# Exploring a nanobody's interface with lysozyme

The target is lysozyme from Acetobacter lambici.

Target sequence: MQCPTKNGGITVTLTSPESVTEGEAREAVAEEAQRVLTALKSSVRASLAPNQWAALTSFAYNVGLSACLGSTLVRLVNEQQLDKAADQFLLWDKSKGQIIQGLLNRRKAERALFLGNANV

Starting nanobody, numbered sequentially along the chain: QVQLQESGGGLVQAGGSLRLSCAASGHTDSLYATGWFRQAPGKEREFVGAIYGYLGSTSYADSVKDRFTISRDNAKNTVYLEMNNLKPEDTAVYYCAAAREGGGDGRDPDDVDYWGQGTQVTVSS

All structures and changes in binding described here are predictions, not measurements.

## CDR3 and CDR2 around target A67 and W92

Problem: If you try G102P, D105E and D111N in the binder, what binding prediction do you anticipate?

Solution: A large decline, so the starting design remains the parent, the design each step builds on. Binder G102 and D105 only graze the target, while D111 hydrogen-bonds to target K96's backbone. Proline may restrict the loop, but the variant cannot be placed reliably and no mutation can be singled out.

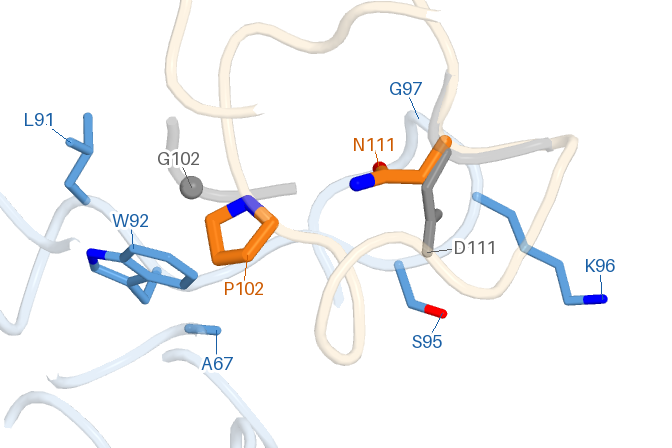
G102P and D111N overlaid on the parent's pose near target W92 and K96, with old side chains gray, new ones orange and target residues blue. The close-ups each come from a single predicted structure, whose polar contacts are dashed; the description keeps to bonds found in a majority of the models.

Problem: True or false: S57H, T58Y and G102I boost the binder's predicted affinity.

Solution: False; predicted affinity falls sharply, with no dependable binding mode. In the parent, binder S57 and the backbone of T58 hydrogen-bond to target S66. Larger side chains may crowd this close approach, or the loop at binder position 102.

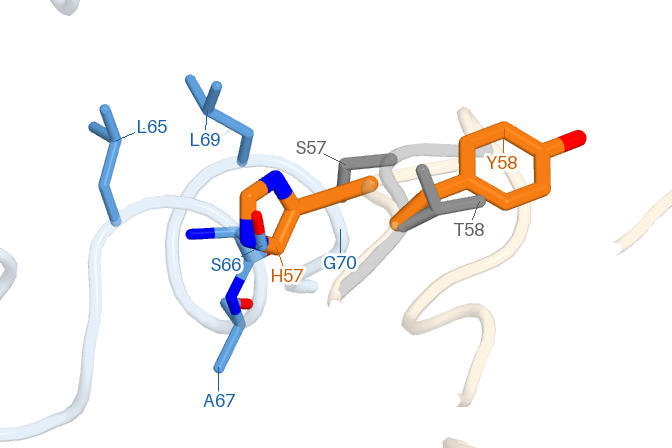
S57H and T58Y overlaid on the parent's pose near target S66, A67 and L69.

Problem: Is modelled binding enhanced by G53L with D105M?

Solution: Yes, enhanced, and both mutations enter the parent. Binder L53 grazes target G70 as glycine does, while M105 gives up the aspartate's faint contact with target V63 and A67. Binder S57 gains a hydrogen bond to target G70's backbone, and binder Y32 stops packing against that glycine. This suggests the loops settle differently, though the new side chains' own contacts do not explain the gain.

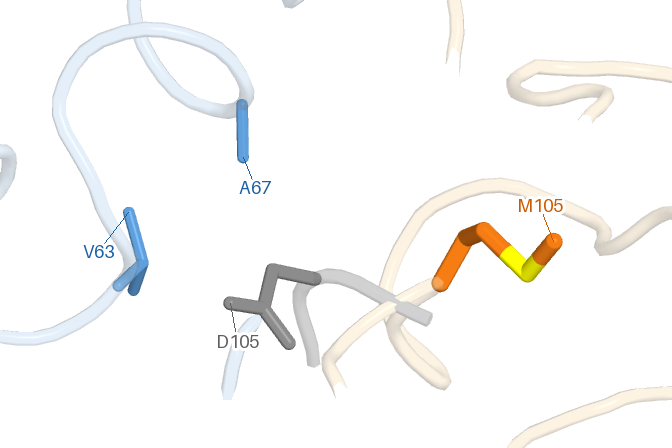
D105M beside target V63 and A67.

## CDR2 and E101 along target S66 to R75

Problem: Do Y54W, S57F and G103K hurt predicted binding?

Solution: Yes, badly, leaving no trustworthy pose. In the parent, binder Y54 lies against target G70, V74 and R75 and hydrogen-bonds to target N78. Binder S57 bonds to the target backbone at S66 and G70, and binder G103 has no lasting contact. Phenylalanine lacks serine's hydroxyl, and the larger rings may be hard to accommodate.

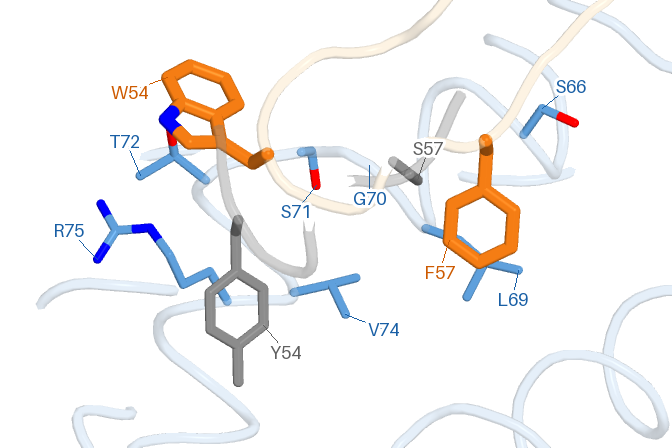
Y54W and S57F near target S66, G70 and R75.

Problem: Do Y54L and E101S bring about stronger computed binding than the parent's?

Solution: No, computed binding weakens greatly and the placement is uncertain. Leucine removes the ring and hydroxyl of binder Y54. Serine is probably too short to replace binder E101, which hydrogen-bonds to target T72 and rests against target L91 and W92. Either loss could matter.

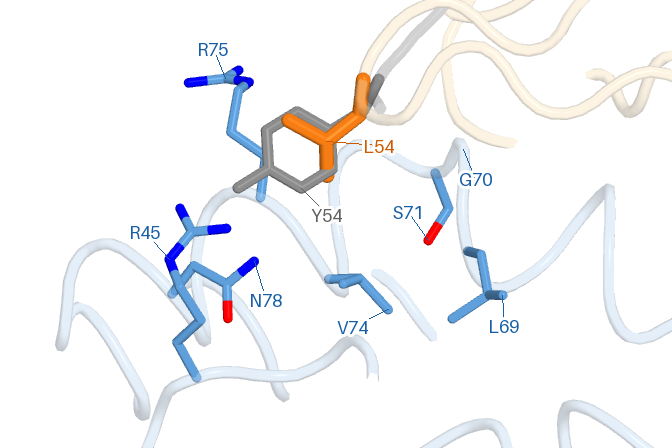
Y54L near target V74, R75 and N78.

Problem: What binding prediction do you anticipate for Y54W, S57F and R100G?

Solution: A steep decline, without a reliable complex. Binder R100 has no persistent target contact to lose, although glycine could loosen CDR3. Suspicion falls on Y54W and S57F, which this step shares with the G103K variant.

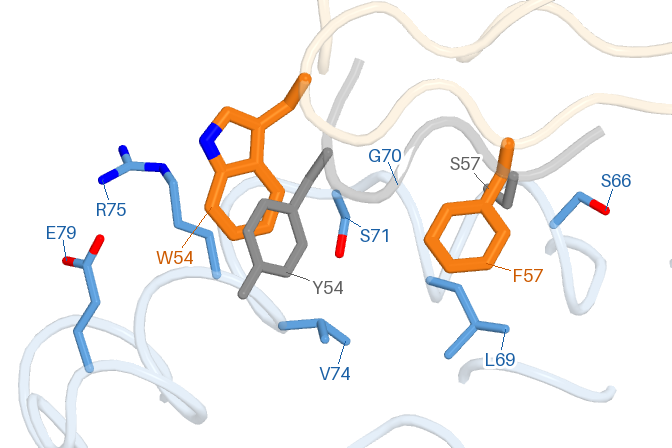
Y54W and S57F near target L69, G70 and V74.

Problem: True or false: Y54W and S57F alone raise predicted affinity.

Solution: False; predicted affinity drops a long way, and no convincing pose emerges. The pair is therefore enough to do the damage in this parent. Lost hydrogen bonds from binder Y54 and S57, or crowding near target G70, are plausible causes.

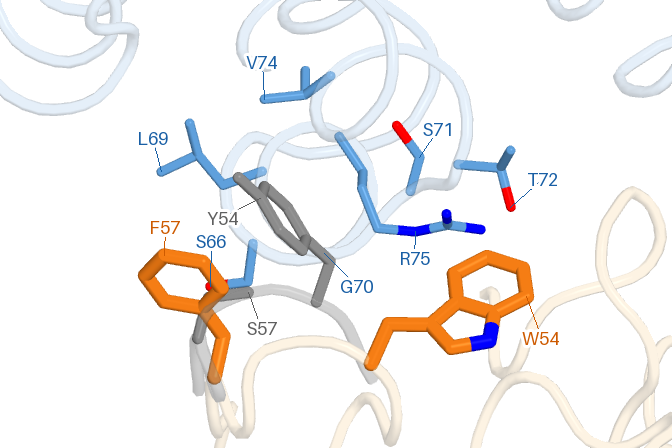
Y54W and S57F near target G70, S71 and T72.

Problem: Is computed binding enhanced in the Y54H, E101K variant?

Solution: No, it is greatly diminished, and the new contacts are uncertain. Histidine may not reach target N78 as tyrosine does. Lysine reverses the charge at binder position 101 and cannot accept hydrogen bonds from target T72.

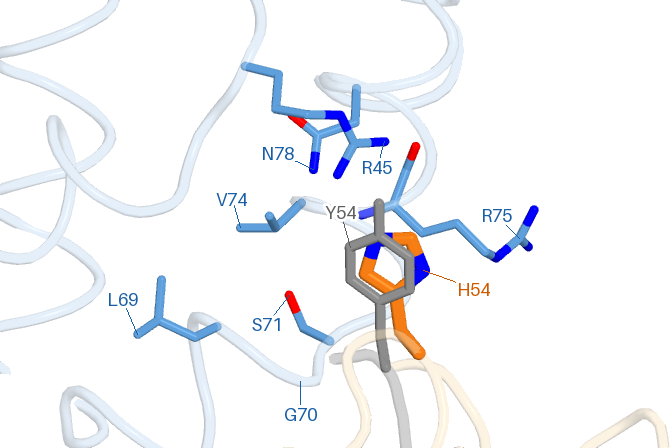
Y54H near target G70, R75 and N78.

## The acidic patch facing target K96

Problem: Do S59T, D108F and D111A hurt modelled binding?

Solution: Yes, severely. Binder T59 brushes target S66 just as serine does. Binder F108 trades a salt bridge with target K96 for packing, and A111 loses the hydrogen bond to that lysine's backbone. Binder D110's salt bridge also disappears, as do the hydrogen bonds from binder Y54 and S57 to target G70. Removing negative charge beside the lysine may unsettle the wider interface.

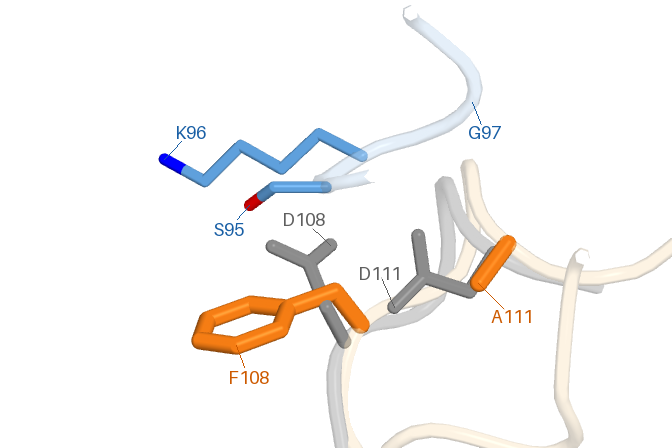
D108F and D111A beside target S95, K96 and G97.

Problem: Do S59I and D111P give stronger predicted binding than the parent's?

Solution: No, predicted binding is much weaker, with no well-defined placement. Binder S59 makes little contact, whereas D111 bonds to target K96's backbone. Proline removes the carboxylate and constrains the loop, though isoleucine may also contribute.

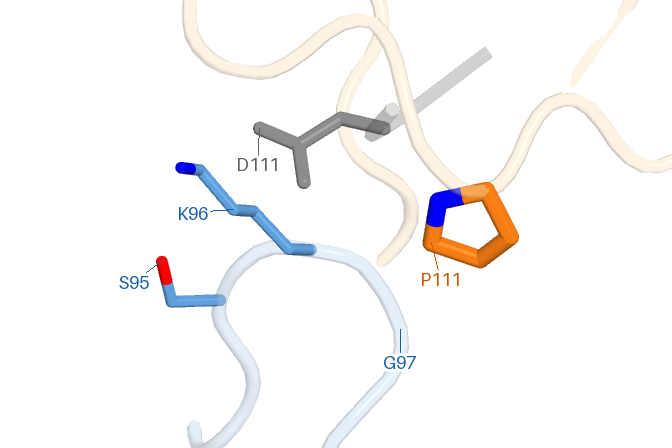
D111P beside target S95, K96 and G97.

## The CDR2 turn beside target L69 and G70

Problem: If you try Y54W, L55G and S57F, what binding prediction do you anticipate?

Solution: An improvement, and all three mutations join the parent. Binder W54 keeps the backbone hydrogen bond with target G70 and the packing on G70 and R75. It leaves target V74 and N78 to lie against target S71 and T72, hydrogen-bonding to the latter. Binder F57 exchanges serine's hydrogen bonds for packing against target S43, L69 and G70, while G55 loses leucine's contact with target L69.

Y54W and S57F alone fare far worse in the same parent, so L55G makes the difference in their company. Glycine probably supplies the room or backbone freedom the rings need. Its effect alone is untested.

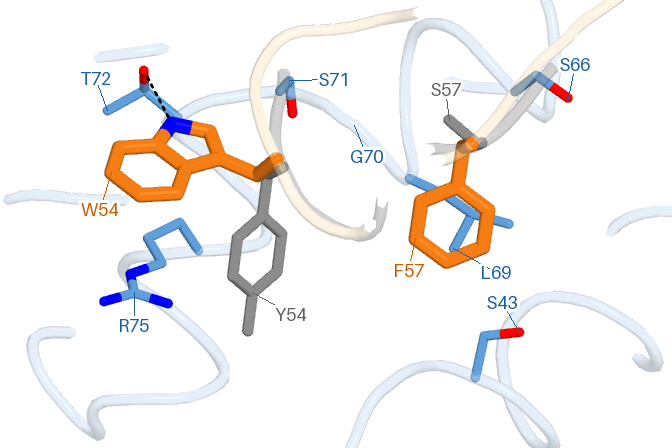
Y54W and S57F near target S43, L69, G70 and T72.

Problem: True or false: F57L with G102Y boosts computed affinity.

Solution: False; computed affinity plunges, and the pose is unreliable. Leucine is hydrophobic too, but may not cover target S43, L69 and G70 as a flat ring does. Tyrosine also adds bulk where binder G102 skims the target in the starting design.

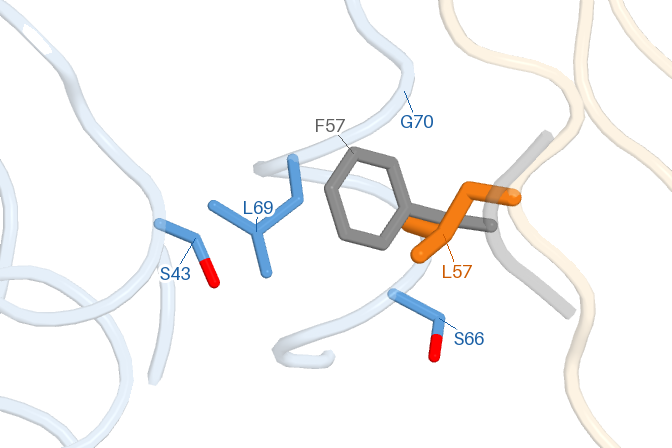
F57L near target S43, L69 and G70.

## The binder's loops around target A67, T72 and W92

Problem: Is predicted binding enhanced by Y32N, F57S and E101D?

Solution: No, it is sharply diminished, with no credible placement. In the parent, binder Y32 hydrogen-bonds to target A67's backbone and nestles against target A67, S71 and W92. This step removes that ring and binder F57's, and shortens the acid that reaches target T72. Their effects cannot be separated.

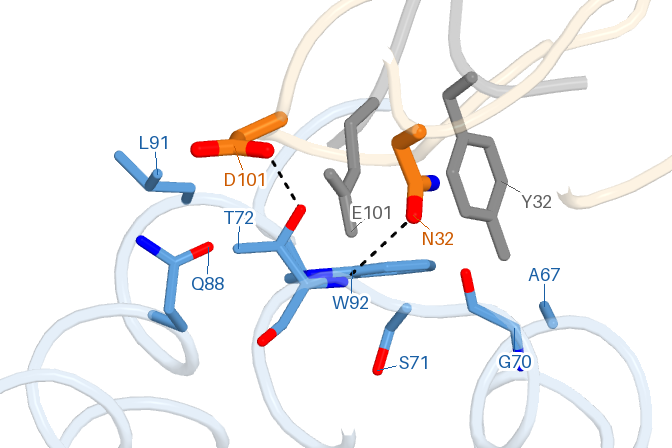
Y32N and E101D near target A67, T72 and W92.

Problem: Do Y32H and G103L hurt computed binding?

Solution: Yes, they hurt it. Binder H32 keeps the hydrogen bond to target A67 and the packing on target A67 and W92, but loses target S71. Binder L103 turns a faint touch of target K94 into packing. The smaller ring may fit less well, or leucine may stiffen CDR3; an added contact does not guarantee a gain.

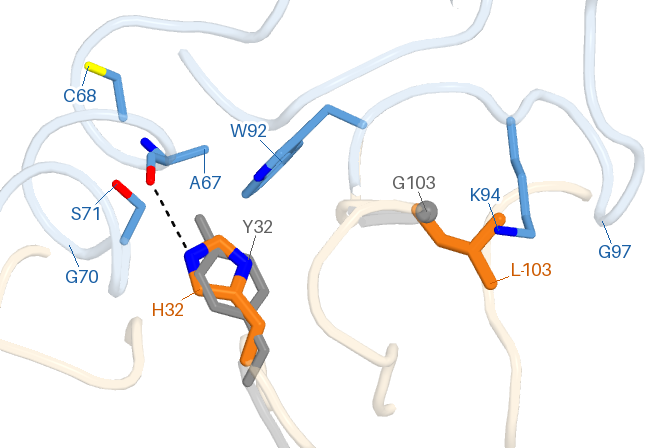
Y32H and G103L near target A67, W92 and K94.

Problem: Do Y52S and E101F bring about stronger modelled binding than the parent's?

Solution: No, modelled binding weakens drastically and no clear pose remains. Serine removes the binder ring that covers target S66, A67 and G70. Phenylalanine might suit target L91 and W92, but its side chain cannot reproduce glutamate's hydrogen bonds to target T72.

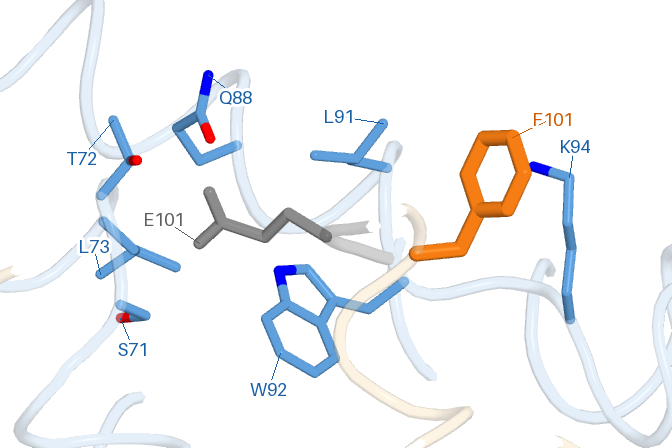
E101F overlaid on the parent's pose near target T72, L91 and W92.

Problem: What binding prediction do you expect from Y32W, E101I and G104E?

Solution: A large decline, with the complex poorly defined. Isoleucine is another side chain unable to hydrogen-bond to target T72. Tryptophan may overfill binder Y32's space, and glutamate adds charge where binder G104 brushes target W92.

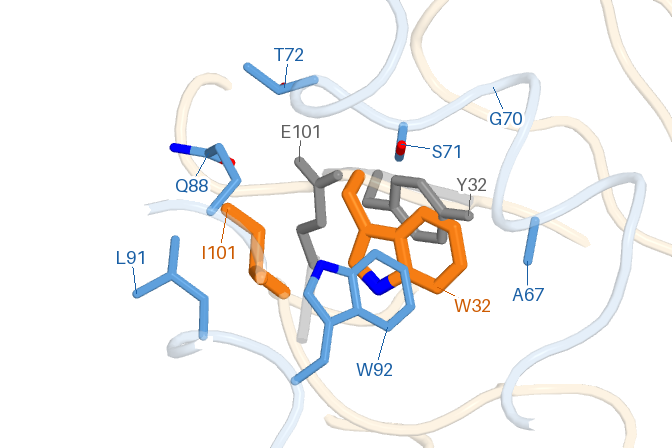
Y32W and E101I near target A67, T72 and W92.

Problem: True or false: Y32F with D108W raises predicted affinity.

Solution: False; predicted affinity goes down. Binder F32 retains tyrosine's packing and adds target G70, but loses the hydrogen bond to target A67. Binder W108 forfeits the salt bridge with target K96 and finds no stable replacement. Either polar loss could explain the decline.

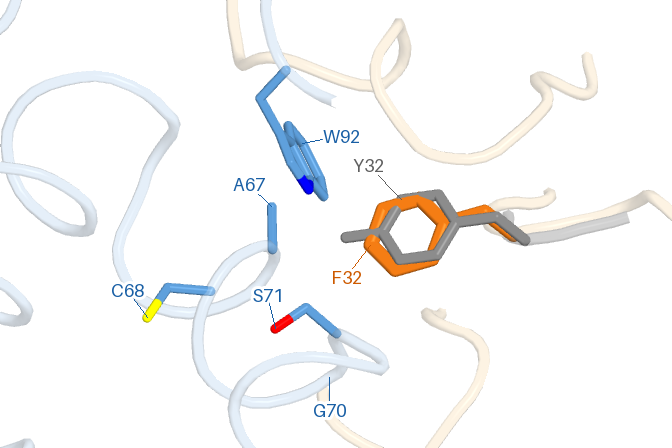
Y32F near target A67, G70 and W92.

Problem: Is computed binding enhanced by F57L, E101D and D111G?

Solution: No, it is much diminished, and the binder's position is uncertain. Aspartate keeps the charge but may fall short of target T72, and leucine removes the ring over target L69. Glycine deletes the binder D111 side chain, which in this parent forms a salt bridge with target K6 and bonds to target K96's backbone.

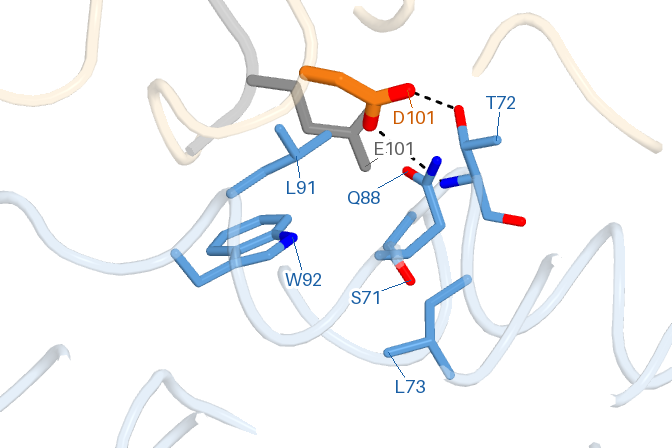
E101D near target T72, L91 and W92.

## What this target wants from a binder

The best design carries G53L, Y54W, L55G, S57F and D105M. It is predicted to bind far better than the starting design, and its interface is modelled with confidence.

Final sequence: QVQLQESGGGLVQAGGSLRLSCAASGHTDSLYATGWFRQAPGKEREFVGAIYLWGGFTSYADSVKDRFTISRDNAKNTVYLEMNNLKPEDTAVYYCAAAREGGGMGRDPDDVDYWGQGTQVTVSS

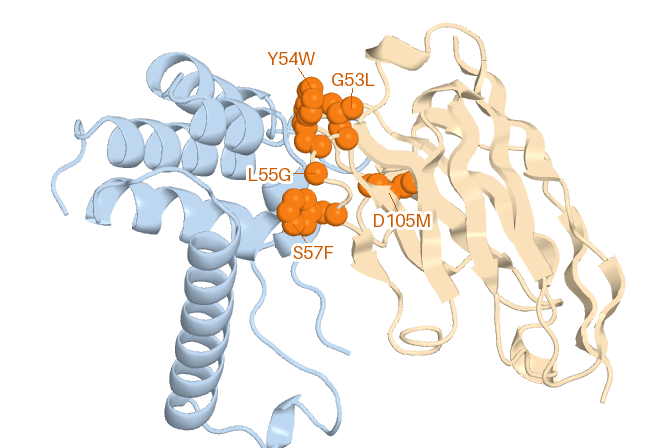
The final complex, with the target pale blue, the binder pale orange and side chains that differ from the start as orange spheres.

The predictions favor aromatic side chains over the target stretch from S66 to R75, supplied by binder Y32, Y52, W54 and F57. The W54 and F57 pair is favored only with glycine at binder position 55. Tyrosine at 32 combines packing with a hydrogen bond to the target backbone, while binder T58 holds target S66 through its own backbone. Binder L53 and M105 help as a pair, for unclear reasons.

In CDR3, the predictions favor acids: glutamate at 101 to reach target T72, and aspartates at 108, 110 and 111 around target K96, with binder D111 also meeting target K6.

They disfavor replacing E101, stripping charge from the acidic patch, enlarging the binder's glycines at 102 to 104, and swapping the final design's interface rings for smaller side chains. These mutations all come in combinations, so each individual warning remains an inference.